Designing a minibinder against a DUF1795 domain-containing protein

Let us begin with the surface that the binder covered. On our target, a DUF1795 domain-containing protein from the Bacteroidota/Chlorobiota group, it ran across strands bearing aromatic and aliphatic side chains, with a helix and several loops alongside and acidic residues scattered around it. A 74-residue minibinder met this surface with two helices.

The target sequence: MLKKLFFIAIIPAIFSTSIFAQETFTNEAAKVSVTLPAGWIYENTEGGIVVHPSEGGFAVFLQVLSGDDLSASLAAADQELQANYTNLQWGEAVARDVNGMSAITVDGTADGILLTVGVIDCPAPNTTLMVGAWGAPDVIERYANDIMLILGSISPAQ

The starting binder: RKIAVRFLKAHAKALIRALEPAENDPDGEERREIYRRILEQRIRRFKRMIDEDGADEDDEELLRELERLLRRFE

This is the structural model for those sequences.
């Protein structure tokens, strides 16, 4: 009796309201995918995407570049960022493996703003994925888990 | 040149989405000044790109959005 009423409860608020599908975006030319955290959406850019919570307040950009020299790609990113920030200072670059792909990441600061940039060697030849984010320390702390989920989800596509 | 333009556009869109919710604006004058300077520098570079390379409708909309945000931090 009670379990039938519970079963007939047409859409338990918990079930209906707590299911957020995670989107996976695939760049076919670069042969790489990224999976967004729950509640995030993407918008297309020329050569990539910007991903962000549906309500805004933070964003990560992912941009496909030509090249297979990660250090050169990172230097180019630094040059562009130096033109937009005052007192930009980078920490040490860190070599990483992202799901079998070679990568370099670096964190930086500019006047109390934190920045993160990564460059990833994509499966497609002569192709690099750049990932970038920035924010005040409290904003970065708020979204730190989402940033790590995004980075950890970047994978070779079939 | 082509990489720099794509980078500038991606950064502009990311900045807009990060700063769009007014309820999350910083409560301190110092941080507001930092955001204002970042927006001013980004707008200056975006206008320079438009002057040198031309603009499509999407570029003009991005610039309008950046300028709208800047007014919020003035």
């Amino acid at each position: 009796m009670l379990k039938k009423l519970f079963f007939i409860a047409i859409i338990p608020a918990i079930f209906s309201t707590s299911i957020f599908a995670q989107e996976t975006f695939t760049n076919e030319a670069a042969k790489v995918s990224v999976t967004l955290p729950a509640g995030w959406i993407y918008e297309n850019t020329e050569g990539g995407i910007v991903v962000h919570p549906s309500e805004g307040g933070f964003a990560v950009f992912l941009q496909v570049l030509s090249g297979d020299d990660l250090s050169a790609s990172l230097a180019a990113a630094d040059q562009e960022l130096q033109a937009n920030y005052t007192n930009l200072q980078w920490g040490e670059a860190v070599a990483r493996d992202v799901n079998g792909m070679s990568a370099i990441t670096v964190d930086g600061t500019a006047d109390g703003i934190l920045l993160t940039v990564g460059v990833i060697d994509c499966p497609a030849p002569n192709t690099t994925l750049m990932v970038g984010a920035w924010g005040a320390p409290d904003v970065i702390e708020r979204y730190a888990n989402d940033i790590m989920l995004i980075l950890g989800s970047i994978s070779p596509a079939q | 040149r082509k990489i720099a333009v794509r980078f500038l556009k991606a950064h502009a869109k990311a900045l807009i989405r990060a700063l769009e919710p007014a309820e999350n604006d910083p409560d301190g004058e110092e941080r507001r000044e930092i955001y204002r300077r970042i927006l001013e520098q980004r707008i200056r570079r975006f206008k320079r790109m438009i002057d040198e390379d031309g603009a499509d409708e999407d570029d003009e909309e991005l610039l309008r959005e950046l300028e709208r945000l800047l007014r919020r931090f003035e």

Every structure and binding effect described here was computed, and none was measured. A script chose the substitutions, making each candidate from the best design so far, the incumbent.

1. We began with A4G and K9R in helix 1 and R31W in helix 2. Ala4 had grazed target Glu80, Lys9 had paired with target Glu46, and Arg31 had touched target Ala136 and paired with Asp138. Predicted association was favored over the starting design, and all three substitutions were carried forward. Gly4 and Arg9 kept the old contacts, while Trp31 lay against target Gly112, Ile113, Ala136 and Pro137. That broader packing may have outweighed the lost salt bridge, though it was not tested alone.

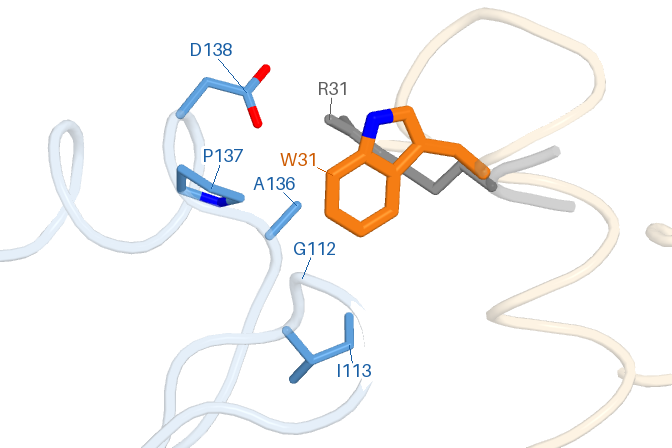
R31W beside target Gly112, Ile113, Ala136, Pro137 and Asp138, with the old side chain gray, the new one orange and target residues blue. Throughout, dashed lines are the polar contacts of just the one model drawn; the discussion ignores those that don't recur across predictions.

2. Next came A18G, R37Q and I38A. In helix 1, Ala18 had rested on target Phe58; in helix 2, Arg37 had paired with target Asp111, and Ile38 had touched target Tyr85 and Ile113. With these in place, predicted binding fell sharply. No reliable bound structure emerged, perhaps because nonpolar packing and a salt bridge were removed together.

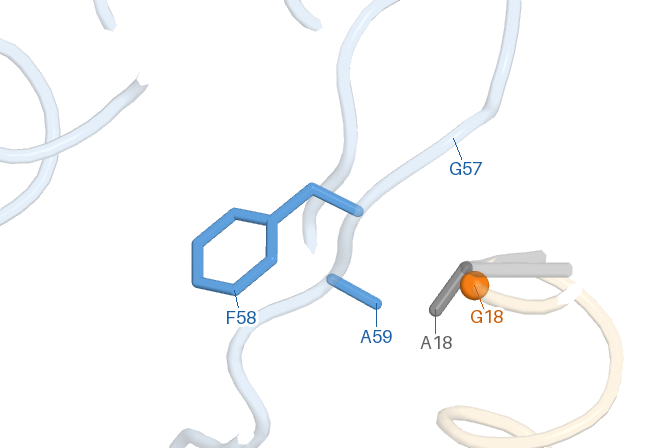
A18G beside target Gly57, Phe58 and Ala59.

3. R17H and R37A replaced arginines that formed salt bridges with target Glu43 and Asp111, respectively. When they were introduced, modelled binding was weakened. His17 hydrogen-bonded to target Glu43 and retained contacts with His52 and Gly57, whereas Ala37 found no lasting partner. Giving up both charge pairs at once may have been the cost.

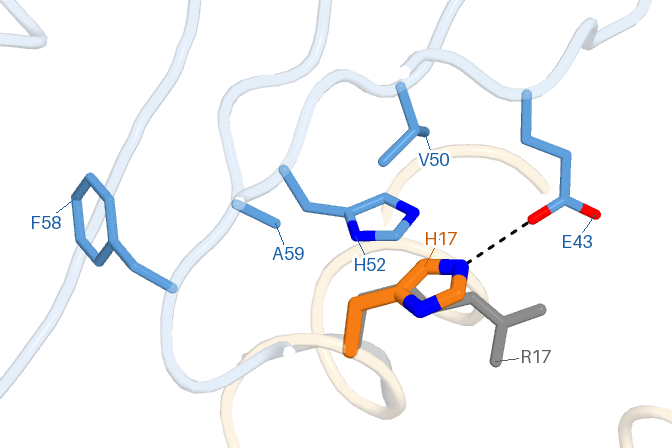
R17H beside target Glu43, Val50 and His52.

4. This candidate combined G4R, L15W and A18V in helix 1 with P21T in the following loop. The old residues had met target Glu80 (lightly), Trp134, Phe58 and Gly56, respectively. The computed verdict was a greatly impaired binder. It could not be placed with confidence, possibly because three enlarged side chains held helix 1 off the surface.

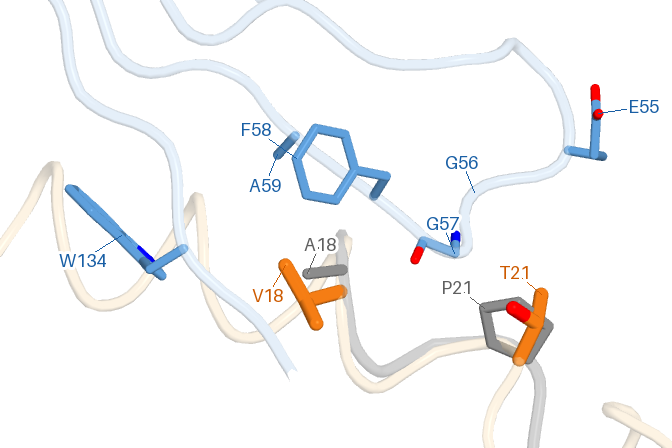
A18V and P21T beside target Gly56, Gly57, Phe58 and Trp134.

5. A10D, A18L, N24G and I34F came together. The binder's Ala10, Ala18 and Ile34 had touched target Thr45, Phe58 and Ile113, respectively, and its loop residue Asn24 had hydrogen-bonded to target Arg142. Predicted association was strongly disfavored relative to the incumbent. With no dependable complex to inspect, we could only suspect crowding, or an aspartate ill suited to an acidic neighborhood.

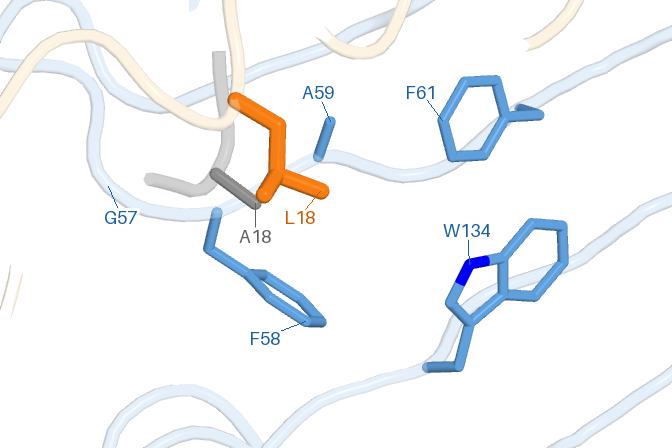
A18L beside target Phe58, Phe61 and Trp134.

6. Then came R6Q, N24E and I34N. Arg6 had touched target Glu46 and hydrogen-bonded to the Val64 backbone, while the binder's Asn24 and Ile34 had met target Arg142 and Ile113. With these substitutions, expected binding fell steeply. No bound arrangement was convincing; putting polar asparagine at a nonpolar contact may have contributed.

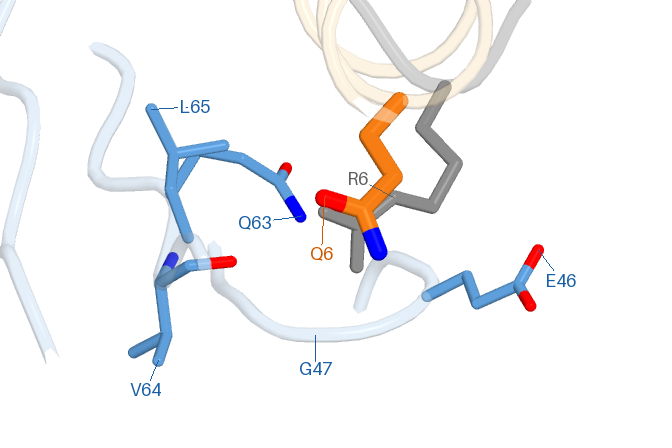
R6Q beside target Glu46, Gln63, Val64 and Leu65.

7. R6L and F7I changed neighbors in helix 1. Arg6 had met target Glu46 and Val64, and Phe7 had lain against target Phe61, Glu80, Leu81 and Met130. When the pair was introduced, predicted binding was greatly improved, and this became the incumbent. Leu6 touched target Glu46, Gln63 and Leu65, while Ile7 nestled among target Leu65, Ala76, Ala77, Glu80 and Met130. The binder's Leu8, Ala10 and His11 also gained contacts, suggesting that the two aliphatic residues together seated the helix better.

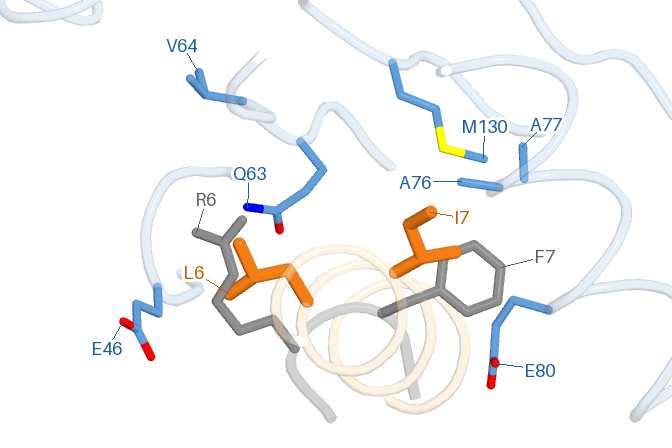
F7I and R6L beside target Glu46, Gln63, Ala76, Ala77, Glu80 and Met130.

8. The next candidate carried L6Q, W31H and I34R. Leu6 had touched target Glu46, Gln63 and Leu65, Trp31 the target loops around Ile113 and Ala136, and Ile34 target Asp111 and Ile113. The predicted verdict was a much poorer binder. Gln6 kept only target Leu65, His31 touched target Ala136 and hydrogen-bonded to Asp138, and Arg34 met target Gly112 and Ile113. Polar groups apparently failed to make up for lost hydrophobic packing.

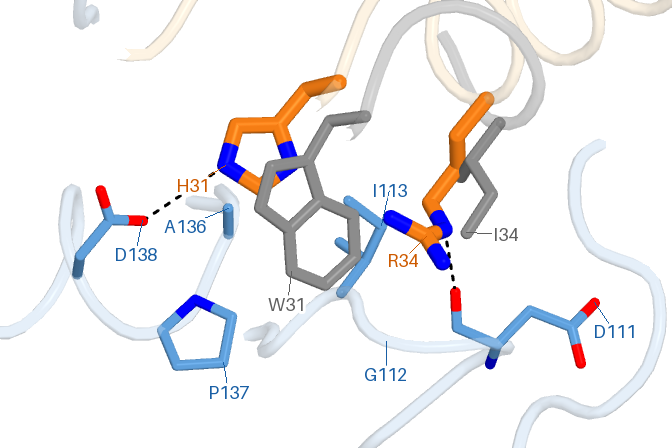
W31H and I34R beside target Asp111, Ile113, Ala136 and Asp138.

9. A22L changed a loop residue with no regular target partner, and W31M replaced the ring lying on target Gly112, Ile113, Ala136 and Pro137. Modelled association was on par with the incumbent, which stayed. Leu22 found no partner either, and Met31 kept only target Ala136. Either the ring was dispensable or new contacts compensated, including a salt bridge from binder Arg1 to target Glu46.

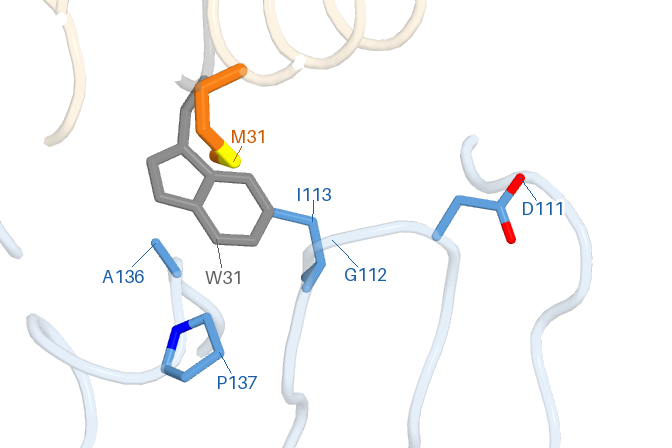
W31M beside target Gly112, Ile113, Ala136 and Pro137.

10. L15F and R17E altered helix 1, where Leu15 had leaned on target Trp134 and Arg17 had paired with target Glu43 and touched His52. With both in place, predicted binding fell sharply. No trustworthy complex formed. Repulsion between the new glutamate and target Glu43 was a plausible cause, though the larger ring could also have interfered.

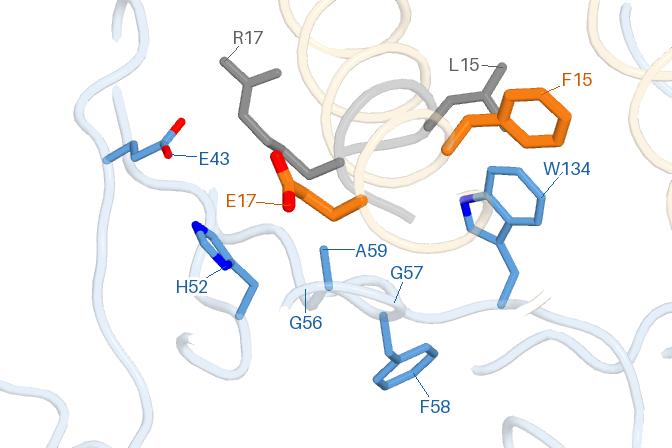
R17E and L15F beside target Glu43, His52 and Trp134.

11. A18F and W31H changed the alanine on target Phe58 and the tryptophan spanning the target loops. When they entered the incumbent, computed binding was greatly weakened. Phe18 additionally reached target Gly135 and Val139, but His31 packed only against target Ala136, with a hydrogen bond to Asp138. Binder Glu30 also came near that aspartate, so repulsion and lost packing may have outweighed the new contacts.

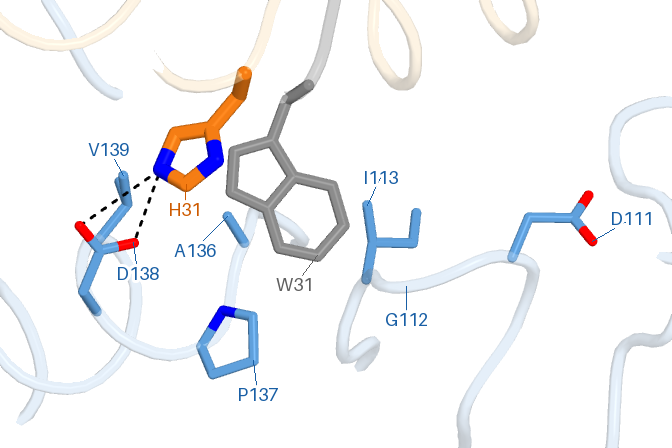
W31H beside target Ile113, Ala136, Pro137 and Asp138.

12. L6M, H11L and A18S all lay in helix 1. Leu6 had touched target Glu46, Gln63 and Leu65, and Ala18 target Phe58. His11 had sat among target Phe61, Leu81, Asn84 and Trp134, hydrogen-bonding to Tyr85. The modelled verdict was an impaired binder. Ser18 kept its partner, Met6 lost target Glu46, and Leu11 retained only target Phe61 and Leu81. The missing hydrogen bond may have mattered.

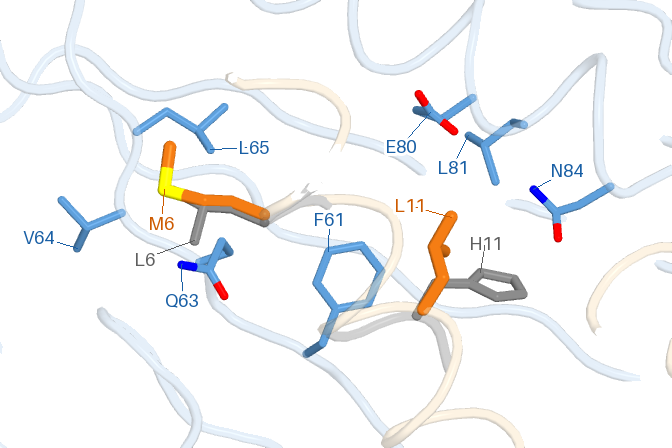
H11L and L6M beside target Phe61, Gln63, Leu65, Leu81 and Asn84.

13. G4Y and Q41T both faced the target's helix, where binder Gly4 had brushed target Glu80 and binder Gln41 had touched target Asn84. For this candidate, predicted association was strongly disfavored. Its placement was too uncertain for contacts to explain the result, although tyrosine may have lacked room.

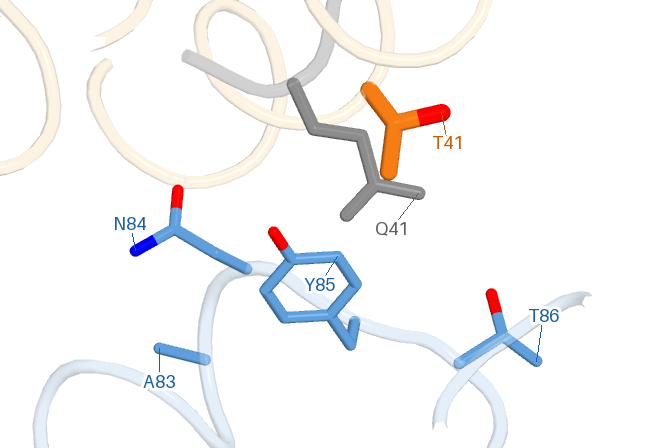
Q41T beside target Ala83, Asn84, Tyr85 and Thr86.

14. H11L, R17K, Y35W and R48G followed. His11 had hydrogen-bonded to target Tyr85, Arg17 had paired with target Glu43, Tyr35 had touched target Ile113, and binder Arg48 had lacked a consistent partner. With these in place, expected binding fell a long way. Lys17 preserved the salt bridge and Trp35 added target Trp134 and Gly135, but Leu11 could not supply the hydrogen bond. Gly48, still unengaged, may also have destabilized helix 2.

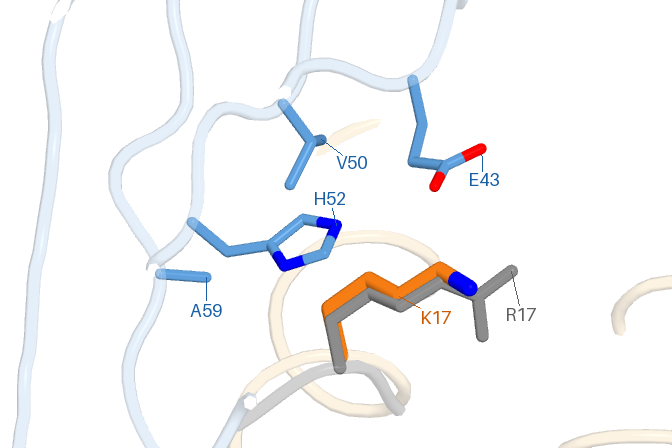
R17K beside target Glu43, Val50 and His52.

15. A14Q and I38V changed one residue in each helix. Ala14 had fitted against target Val50, Phe61 and Trp134, and Ile38 against target Tyr85. On their introduction, predicted binding was severely weakened. Yet Gln14 hydrogen-bonded to target Trp134 and the backbones of Ala59 and Gly132, and Val38 touched target Tyr85 and Trp134. Burying a larger, polar group may have cost more than those bonds repaid.

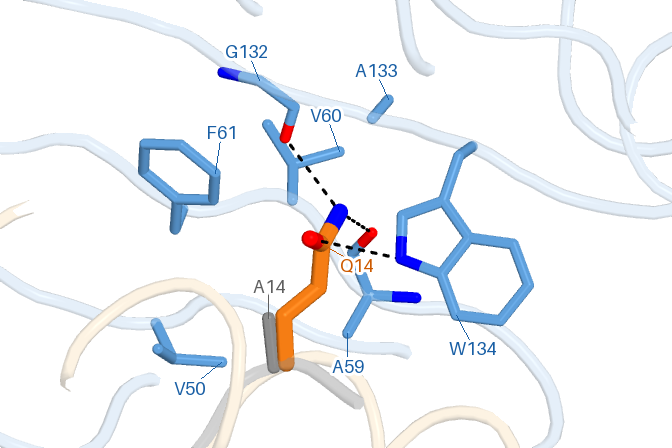
A14Q beside target Val50, Ala59, Phe61, Gly132 and Trp134.

16. This candidate carried I7M, A18V and Q41Y. Ile7 had sat between the target's helix and strands, while binder Ala18 and Gln41 had touched target Phe58 and Asn84. The computed verdict was a far weaker binder. Val18 and Tyr41 kept those partners, but Met7 lost target Leu65 and Ala76 while gaining Leu81. Binder Leu8, Ala10 and Ala14 also lost contacts, suggesting that helix 1 sat less snugly.

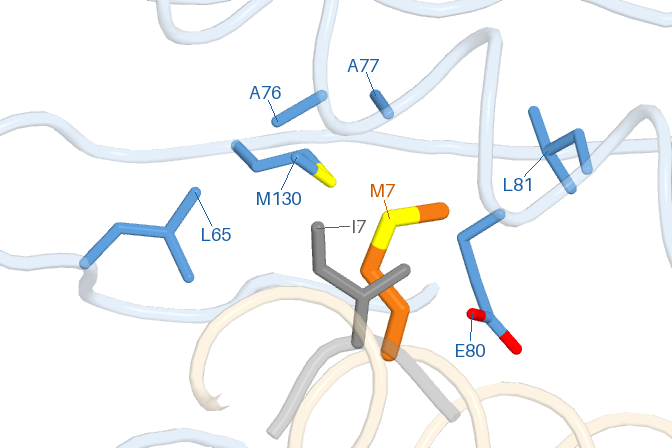
I7M beside target Leu65, Ala76, Ala77, Leu81 and Met130.

17. I7V, A10L, A14E and I38M arrived together. Ile7 had occupied the patch around target Ala77 and Met130, binder Ala10 and Ala14 had both touched target Phe61, and Ile38 had met target Tyr85. Modelled association was heavily disfavored relative to the incumbent. No reliable arrangement was found, plausibly because bulk and charge replaced two closely fitted alanines.

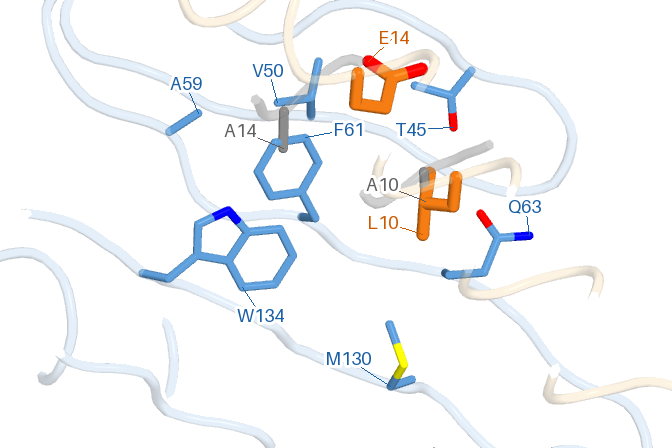
A14E and A10L beside target Val50, Phe61, Gln63 and Trp134.

18. R17Y, Y35F and I38T replaced residues that had engaged target Glu43 and His52, Ile113, and Tyr85, respectively. With them in place, predicted binding dropped steeply. The complex was too uncertain to read, but losing a positive charge along with some of helix 2's nonpolar packing may have been responsible.

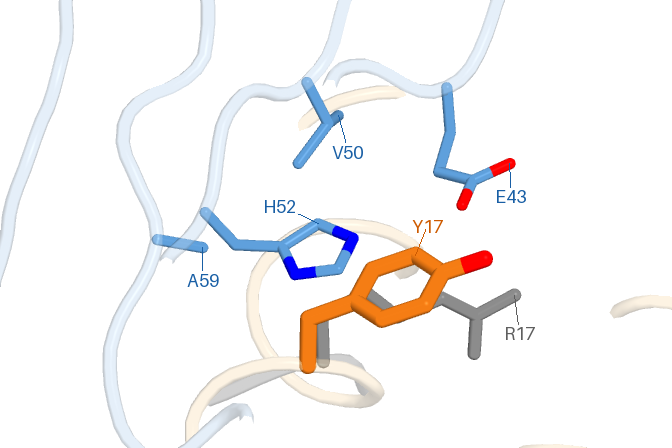
R17Y beside target Glu43, Val50 and His52.

19. I3A, R17H, W31M and Q41R spanned both helices. Ile3 had touched target Leu65, Arg17 target Glu43 and His52, Trp31 the target loops, and Gln41 target Asn84. When these were introduced, predicted binding was improved, and all four were kept. Ala3 and Met31 made only glancing contact. His17 lay on target His52, with hydrogen bonds to Glu43 and, backbone to backbone, Gly57. Arg41 added a hydrogen bond to target Thr86, and binder Arg1 and Lys13 gained salt bridges to target Glu46 and Glu43. These polar gains may together have outweighed the reduced packing.

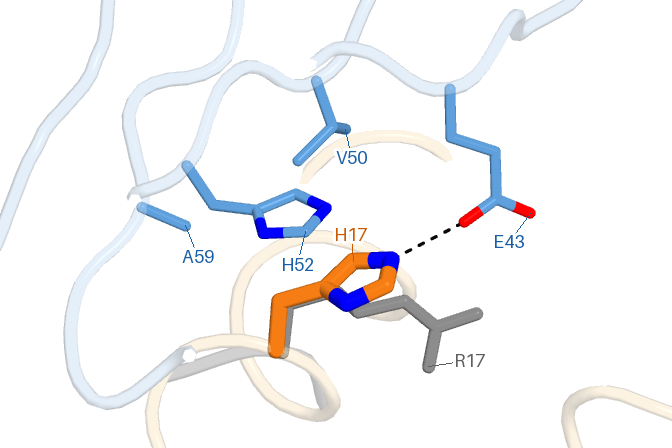
R17H beside target Glu43, Val50, His52 and Ala59.

That candidate was the best overall, predicted to bind far better than the start, with a confidently modelled interface. It carried I3A, A4G, R6L, F7I, K9R, R17H, R31M and Q41R.

The final binder: RKAGVLILRAHAKALIHALEPAENDPDGEEMREIYRRILERRIRRFKRMIDEDGADEDDEELLRELERLLRRFE

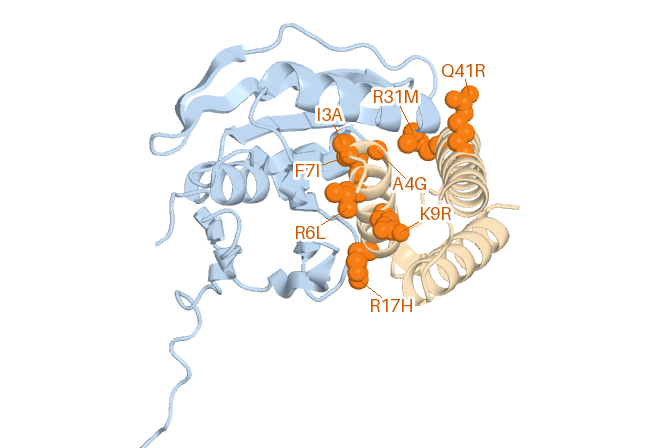
The whole final complex, with the target pale blue, the binder pale orange and side chains that differ from the start as orange spheres.

So what did this target want? Along binder helix 1, the predictions favored aliphatic Leu6 and Ile7, as a pair, near target Leu65 and the adjoining helix, with His11 hydrogen-bonding to target Tyr85 and Leu15 on target Trp134. They favored alanine at binder positions 10, 14 and 18, facing target Phe61, Val50 and Phe58. In helix 2, they favored keeping Ile34, Tyr35 and Ile38 over target Ile113 and Tyr85.

Around that core, the favored design offered positive charges to the target's acids: Arg1 and Arg9 to target Glu46, Lys13 to target Glu43, Arg37 to target Asp111, and Arg42 and Arg45 to target Glu80. Depending on the accompanying changes, binder position 17 accommodated arginine or histidine, and position 31 tryptophan or methionine.

The predictions argued against enlarging those three alanines, adding bulk at binder position 4, placing acids at 10, 14 or 17, using leucine at 11 or histidine at 31, and making the hydrophobic contacts polar. Because every candidate changed several residues, each of these preferences remained an inference from combinations.